User: The target is the probable chemoreceptor glutamine deamidase CheD from Cytophagales: MEIVTNKHFLYPSGLYASKKPTLVTTILGSCVAVCLYDSLNKFGGINHYMLSYWDGTGMPTPKWGDHAIRKLLENMLGMGAEKKYMQAKIFGGSCRRGSSDVFNIGSNNILVAETCLAKLQIPIVARHTGGSIPRKLIYHTNTGSVDVYNLLSTTTDPE

The starting nanobody, numbered sequentially along its chain, is: QVQLVESGGGLVQAGASLRLSCAASGSLLNSKNAFMGWYRQAPGKQRELVAAIANVPDKTNYADSVKGRFTISRDRAKNMVYLQMNSLKPEDTAVYYCNFQVITSRGIPSSWGQGTQVTVSS

Predicted structure:
């Protein structure tokens, strides 16, 4: 296994994909990250989206989950990924304690990932979603591995 | 804006069933970020979620207190949302409100119906 020396911090609305092995760090509150990995070609990409479906206002950017997922896949396919070997992992979508609404920003962000990935026929092979506590991820693009750390609610919340 | 009109409430005995209806009209009803639901408020208590249904992928969710007894459904052609309430208990006594919410970049605006009374006698 190659030693990974490249590091990238992924901010909200961001996308990252590279054939160079990279440790990608991101922090998630109600936002969701979709990690895609091509198990044959051994490289991956990740997004960090904030809202579910593009509402038609402004530019369709990766802050919208439907766009962020489609664009991440397009970028990886353009780099030589093959969809039949693609695997997904999803993370984030927390909701602050005390919210009574079943459908909130976090839960709706999880739902858009599940819906879009099912339509694209990309299997979700792992997930760490929901709850009330933010997460820090370290995504290893060359292996598809994700380290997940729960953060205390008083730290950064990438909403 | 969205307008919501509830119907179907009434007085019933414990163990009975009722079906609530909500007629919706207005803009954004078909937004992929929209969802509809039923909330209830008993005297002296806070309004609480009962059941909700998302526009995409038509996913439902229920409060723990009603799981297995209540079913939310909809007729998209008629813009109707229903709450089938089975095995009613006195604790289900409340005013039931239809709700519409949509997630936008500026927040989650919501619209409410006027409510329909459900009373379950022991």

Reply: Every structure and outcome here is a computed prediction, untested in the lab.

User: What does Asn61Gln do in the binder's CDR2?

Reply: It is predicted to leave binding about the same, so the starting design remains the parent. Asn61 touches target Val102 and Phe103, while the longer Gln keeps only Val102. Binder Tyr39 also loses its hydrogen bond to target Asp101, apparently at little cost.

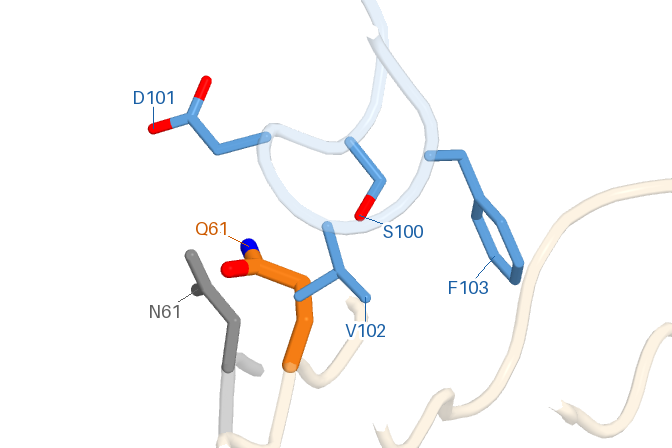
Asn61Gln near target Val102 and Phe103, with the old side chain gray, the new one orange and target residues blue. Each close-up shows one of several predicted models, with close polar atoms joined by dashes; only those that persist from model to model count as bonds in the text.

User: What about Asn33Gly/Phe35Ser in CDR1?

Reply: The predicted effect is neutral, and the parent stays. Asn33 lies against target Tyr53 and hydrogen-bonds to its backbone, whereas Gly only grazes it. Ser35 still meets target Phe103. New contacts may compensate: binder Ile103 reaches target Leu51, and binder Ser105 gains a backbone hydrogen bond with target Asp55.

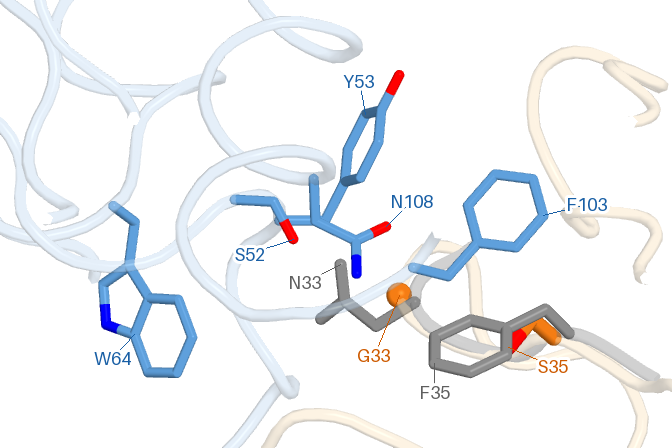
Asn33Gly/Phe35Ser with target Tyr53, Phe103 and Asn108.

User: And Asn33Phe?

Reply: This is expected to hurt, and the binder has no reliable placement. Phe cannot make Asn's hydrogen bond to target Tyr53. Since the Gly design manages without that bond, the ring's bulk may be the greater problem.

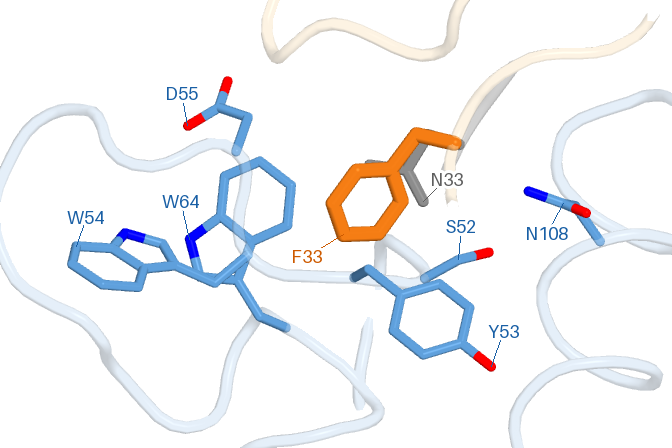
Asn33Phe overlaid on the parent's pose, near target Ser52, Tyr53 and Trp64.

User: How does Ile103Met in CDR3 fare?

Reply: It is predicted to diminish binding. Binder Ile103 rests against target Ile105 and Asn108, but with Met the complex becomes uncertain. A compact, branched side chain may suit this spot better than a long, flexible one.

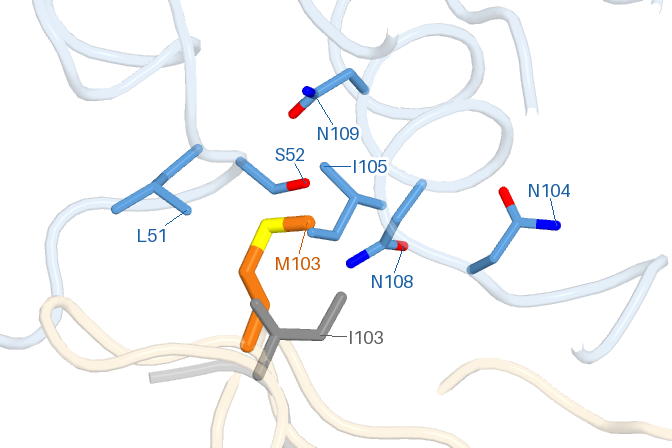
Ile103Met beside target Ile105 and Asn108.

User: What happens with Lys32Asp/Asn61Thr?

Reply: The predicted effect is negative, with no dependable pose. Lys32 in CDR1 lies against target Tyr53, and Asn61 against target Val102 and Phe103. Asp reverses the charge and shortens the reach, while Thr adds a branch near the backbone. Either could be responsible.

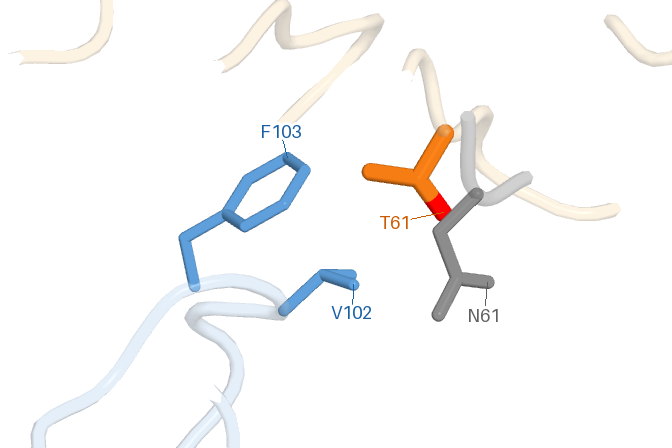
Asn61Thr beside target Val102 and Phe103.

User: And Ala54Pro/Thr104Val?

Reply: The pair is expected to hurt, leaving the binder's position unresolved. Ala54 in CDR2 touches target Phe103, and Thr104 in CDR3 just brushes target Leu51. Pro might distort CDR2, but its effect cannot be separated from Val's.

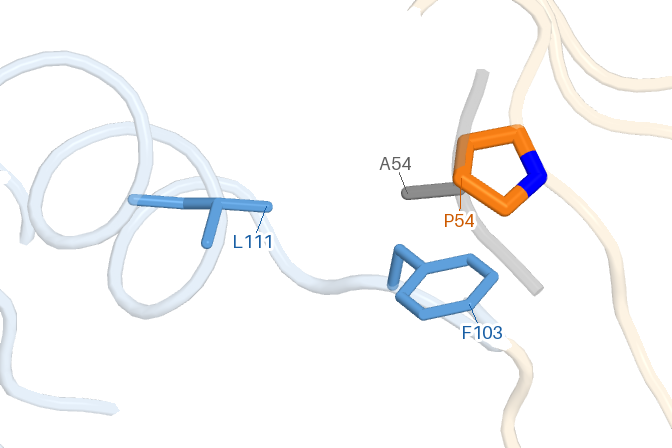
Ala54Pro near target Phe103 and Leu111.

User: What about Asn33His/Ile103Met?

Reply: Binding is predicted to diminish, and no convincing pose emerges. These swaps alter the parent's contacts with target Tyr53, Ile105 and Asn108. Met is already unfavorable alone, so this says little about His.

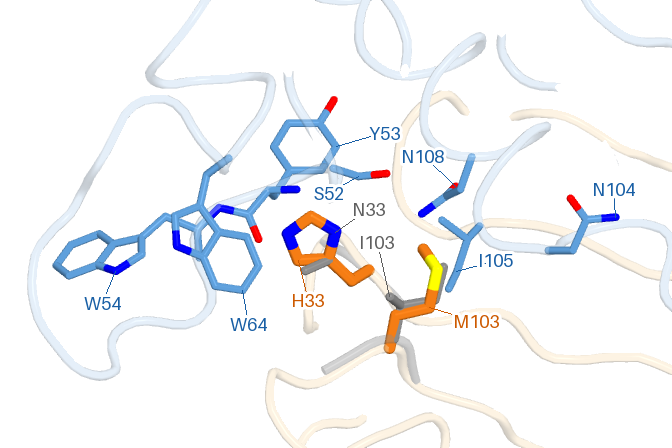
Asn33His/Ile103Met overlaid on the parent's pose, with target Tyr53, Ile105 and Asn108.

User: How about Lys32Met/Thr104Tyr?

Reply: This design is expected to hurt binding, and its placement is unclear. Met removes the charge beside target Tyr53, while Tyr puts a large ring where Thr skims target Leu51. The contacts do not reveal which matters.

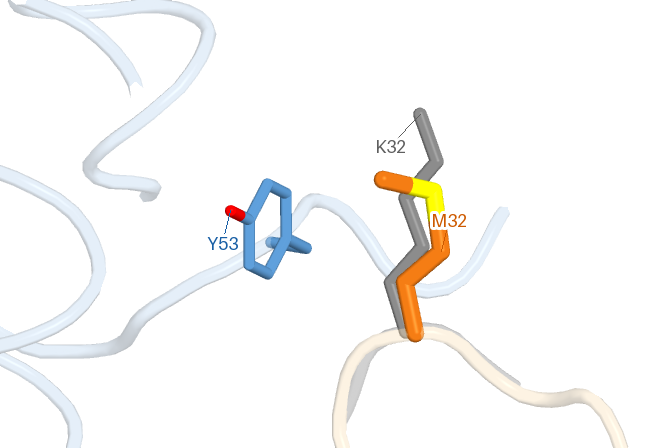
Lys32Met overlaid on the parent's pose, beside target Tyr53.

User: What does Ala52Gln/Lys59Arg do in CDR2?

Reply: It is predicted to boost binding and becomes the parent. Ala52 simply touches target Phe103. Gln keeps that contact and hydrogen-bonds to the backbone of target Val102 and Phe103, a plausible way to secure the loop. Arg59 meets target Leu111 as Lys does, while binder Leu49 loses touch with target Val102. The new bonds may explain the gain, though neither swap is isolated.

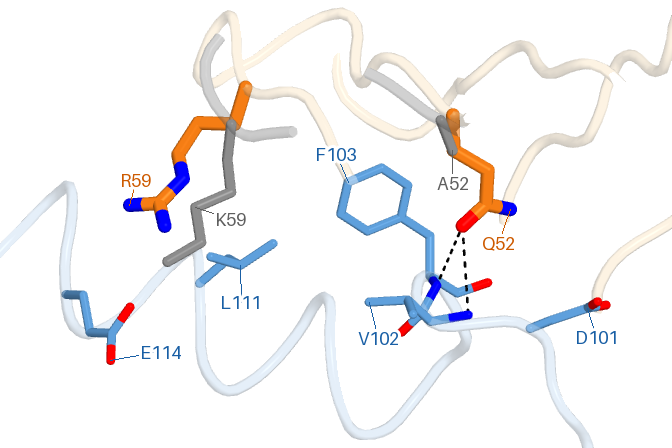
Ala52Gln/Lys59Arg with target Val102, Phe103, Leu111 and Glu114.

User: From there, what about Phe35Trp/Ile53Tyr/Arg59Val?

Reply: The predicted effect is negative, without a trustworthy pose. In this parent, Phe35 contacts target Phe103 and Asn108, Ile53 grazes target Phe103, and Arg59 lies along target Leu111. Larger rings could crowd target Phe103, or Val could fall short of Leu111.

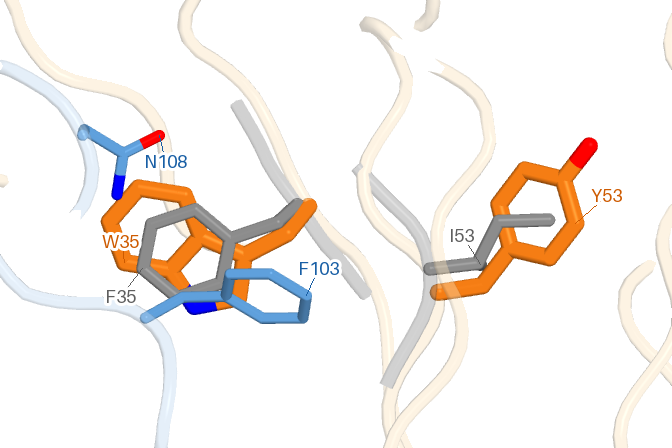
Phe35Trp and Ile53Tyr near target Phe103 and Asn108.

User: And Ala54Thr?

Reply: Little change is expected, so the parent stays. Thr touches target Phe103 just as Ala does. Binder Arg59 gains a salt bridge with target Glu114, but that added contact brings no clear predicted benefit.

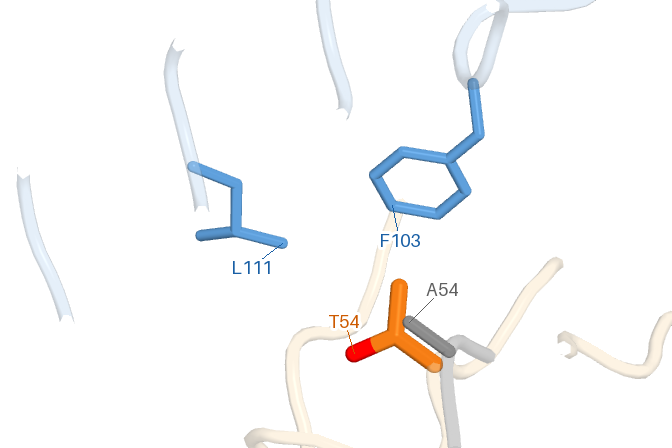
Ala54Thr with target Phe103 and Leu111.

User: How does Phe35Tyr/Val56Ile/Pro57Leu fare?

Reply: It is predicted to diminish binding, and the arrangement becomes uncertain. Phe35 sits against target Phe103 and Asn108, while Val56 and Pro57 in CDR2 meet target Tyr53 and Leu111, respectively. Every swap adds bulk, so crowding is possible, though none can be singled out.

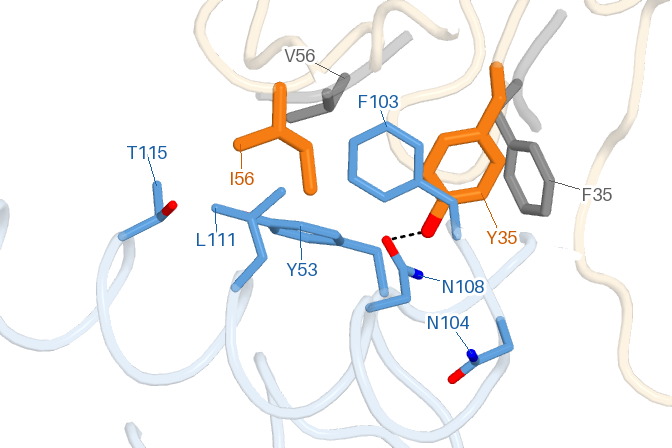
Phe35Tyr and Val56Ile among target Tyr53, Phe103, Asn108 and Leu111.

User: What about Phe35Thr/Gln52Ala?

Reply: These swaps are expected to hurt, with no settled pose. Ala cannot make Gln52's hydrogen bonds to the backbone of target Val102 and Phe103, and Thr removes the ring beside target Phe103 and Asn108. The earlier design with Ser35 and Ala52 holds up, however, so small side chains alone do not explain this.

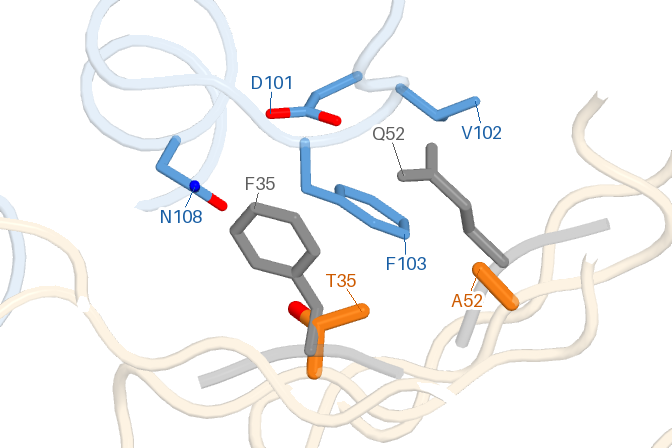
Phe35Thr/Gln52Ala with target Val102, Phe103 and Asn108.

User: And Asn33Asp/Asn61Gln?

Reply: The predicted effect is strongly negative, and the binder cannot be placed with confidence. Asn33 hydrogen-bonds to the backbone of target Tyr53, and Asn61 touches target Val102. Gln61 is neutral in the starting design, which casts suspicion on Asp: it lacks Asn's side-chain hydrogen bond donor and brings a negative charge. The parent differs, though, so this remains an inference.

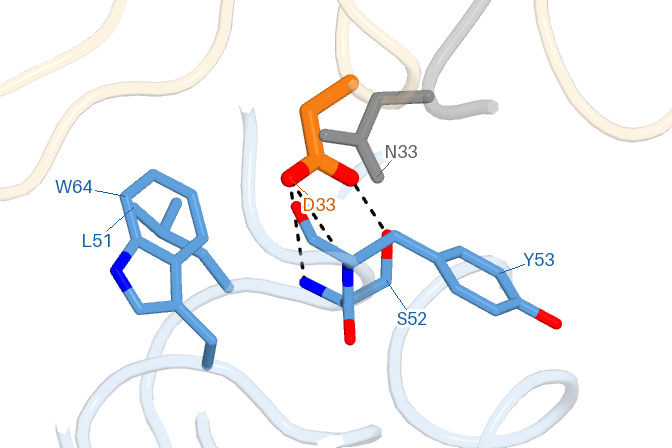
Asn33Asp near target Leu51, Ser52, Tyr53 and Trp64.

User: What happens with Pro57Glu/Asn61Leu/Ile103Lys?

Reply: Binding is predicted to diminish sharply, with no credible pose. Pro57 contacts target Leu111, Asn61 target Val102, and Ile103 target Ile105 and Asn108. Placing charged Glu and Lys against largely hydrophobic partners is probably costly, although Leu61 may also contribute.

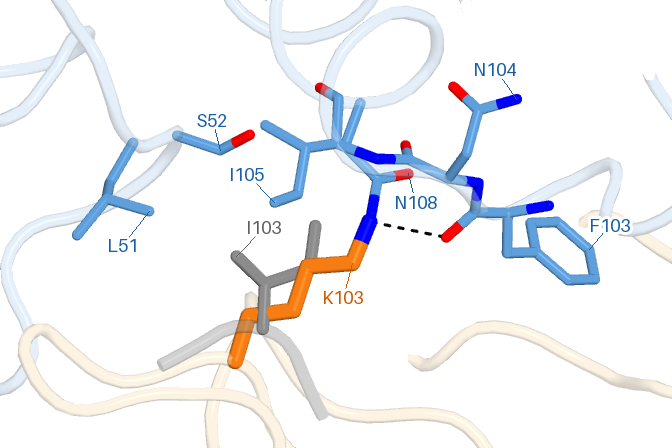
Ile103Lys near target Phe103, Ile105 and Asn108.

User: How about Leu29Val/Ala54Thr/Pro57Ala?

Reply: This is expected to help, and it becomes the parent. Position 29 in CDR1 has no stable target contact before or after. Thr54 keeps target Phe103 and adds Leu111, which Ala57 now only brushes. Binder Asn33 gains a hydrogen bond to target Asn108, Val56 reaches target Thr115, and Arg59 forms a salt bridge with target Glu114, while binder Ile108 leaves target Ile105. Thr54 alone is neutral, so the benefit seems to require at least one of the other swaps. Perhaps replacing Pro lets CDR2 settle against the target helix.

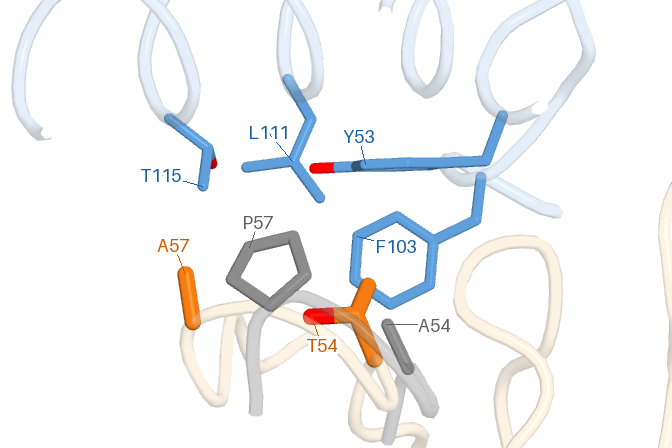
Ala54Thr and Pro57Ala with target Phe103, Leu111 and Thr115.

User: And Phe35Val?

Reply: The predicted effect is positive, and the swap is kept. Val retains Phe's contact with target Phe103. In CDR3, binder Ile103 now reaches that ring too, and binder Ile108 meets target Asp101 and Asn104. The smaller hydrophobic side chain may leave room for CDR3 to close in.

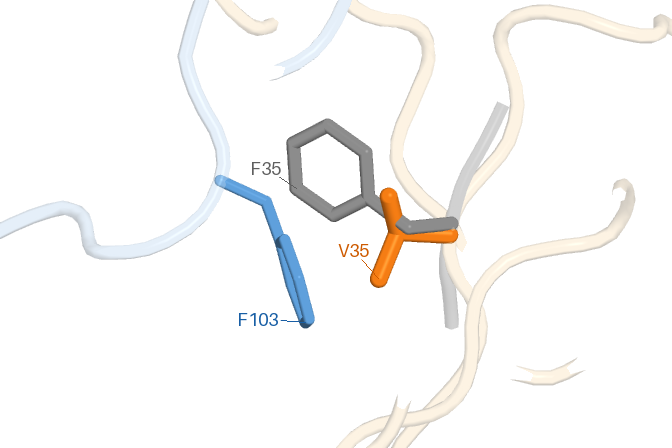
Phe35Val beside target Phe103.

User: Which design comes out best, and what does this target want?

Reply: The best carries Leu29Val/Phe35Val/Ala52Gln/Ala54Thr/Pro57Ala/Lys59Arg. It is predicted to bind far better than the start, with a confidently modelled interface.

Its sequence is: QVQLVESGGGLVQAGASLRLSCAASGSLVNSKNAVMGWYRQAPGKQRELVAQITNVADRTNYADSVKGRFTISRDRAKNMVYLQMNSLKPEDTAVYYCNFQVITSRGIPSSWGQGTQVTVSS

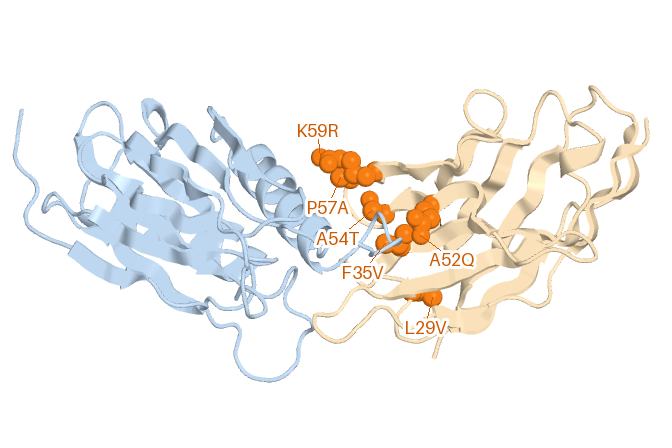
The final complex, with the target pale blue, the binder pale orange and side chains differing from the start as orange spheres.

The predictions favor surrounding target Phe103, a loop residue, with binder Val35, Gln52, Thr54, Arg59, Asn61 and Ile103. The clearest single-swap preferences are compact, branched hydrophobic side chains: Val over Phe at binder position 35 and Ile over Met at 103. Gln52 is favored together with Arg59, although its backbone hydrogen bonds are not evident in the final model.

Along the target helix, the predictions favor modest side chains at binder positions 54, 56 and 57 near Leu111 and Thr115, and a long, positive Arg59 that spans Leu111 and pairs with Glu114. Around target Tyr53, they favor keeping binder Lys32, Val56 and a small, neutral Asn33, which hydrogen-bonds to both Tyr53 and Asn108.

The predictions argue against Phe at binder position 33 and Met at 103. Less certainly, because these swaps come in combinations, they also disfavor Asp33, Pro54, larger rings at 35, and charges at 57 or 103.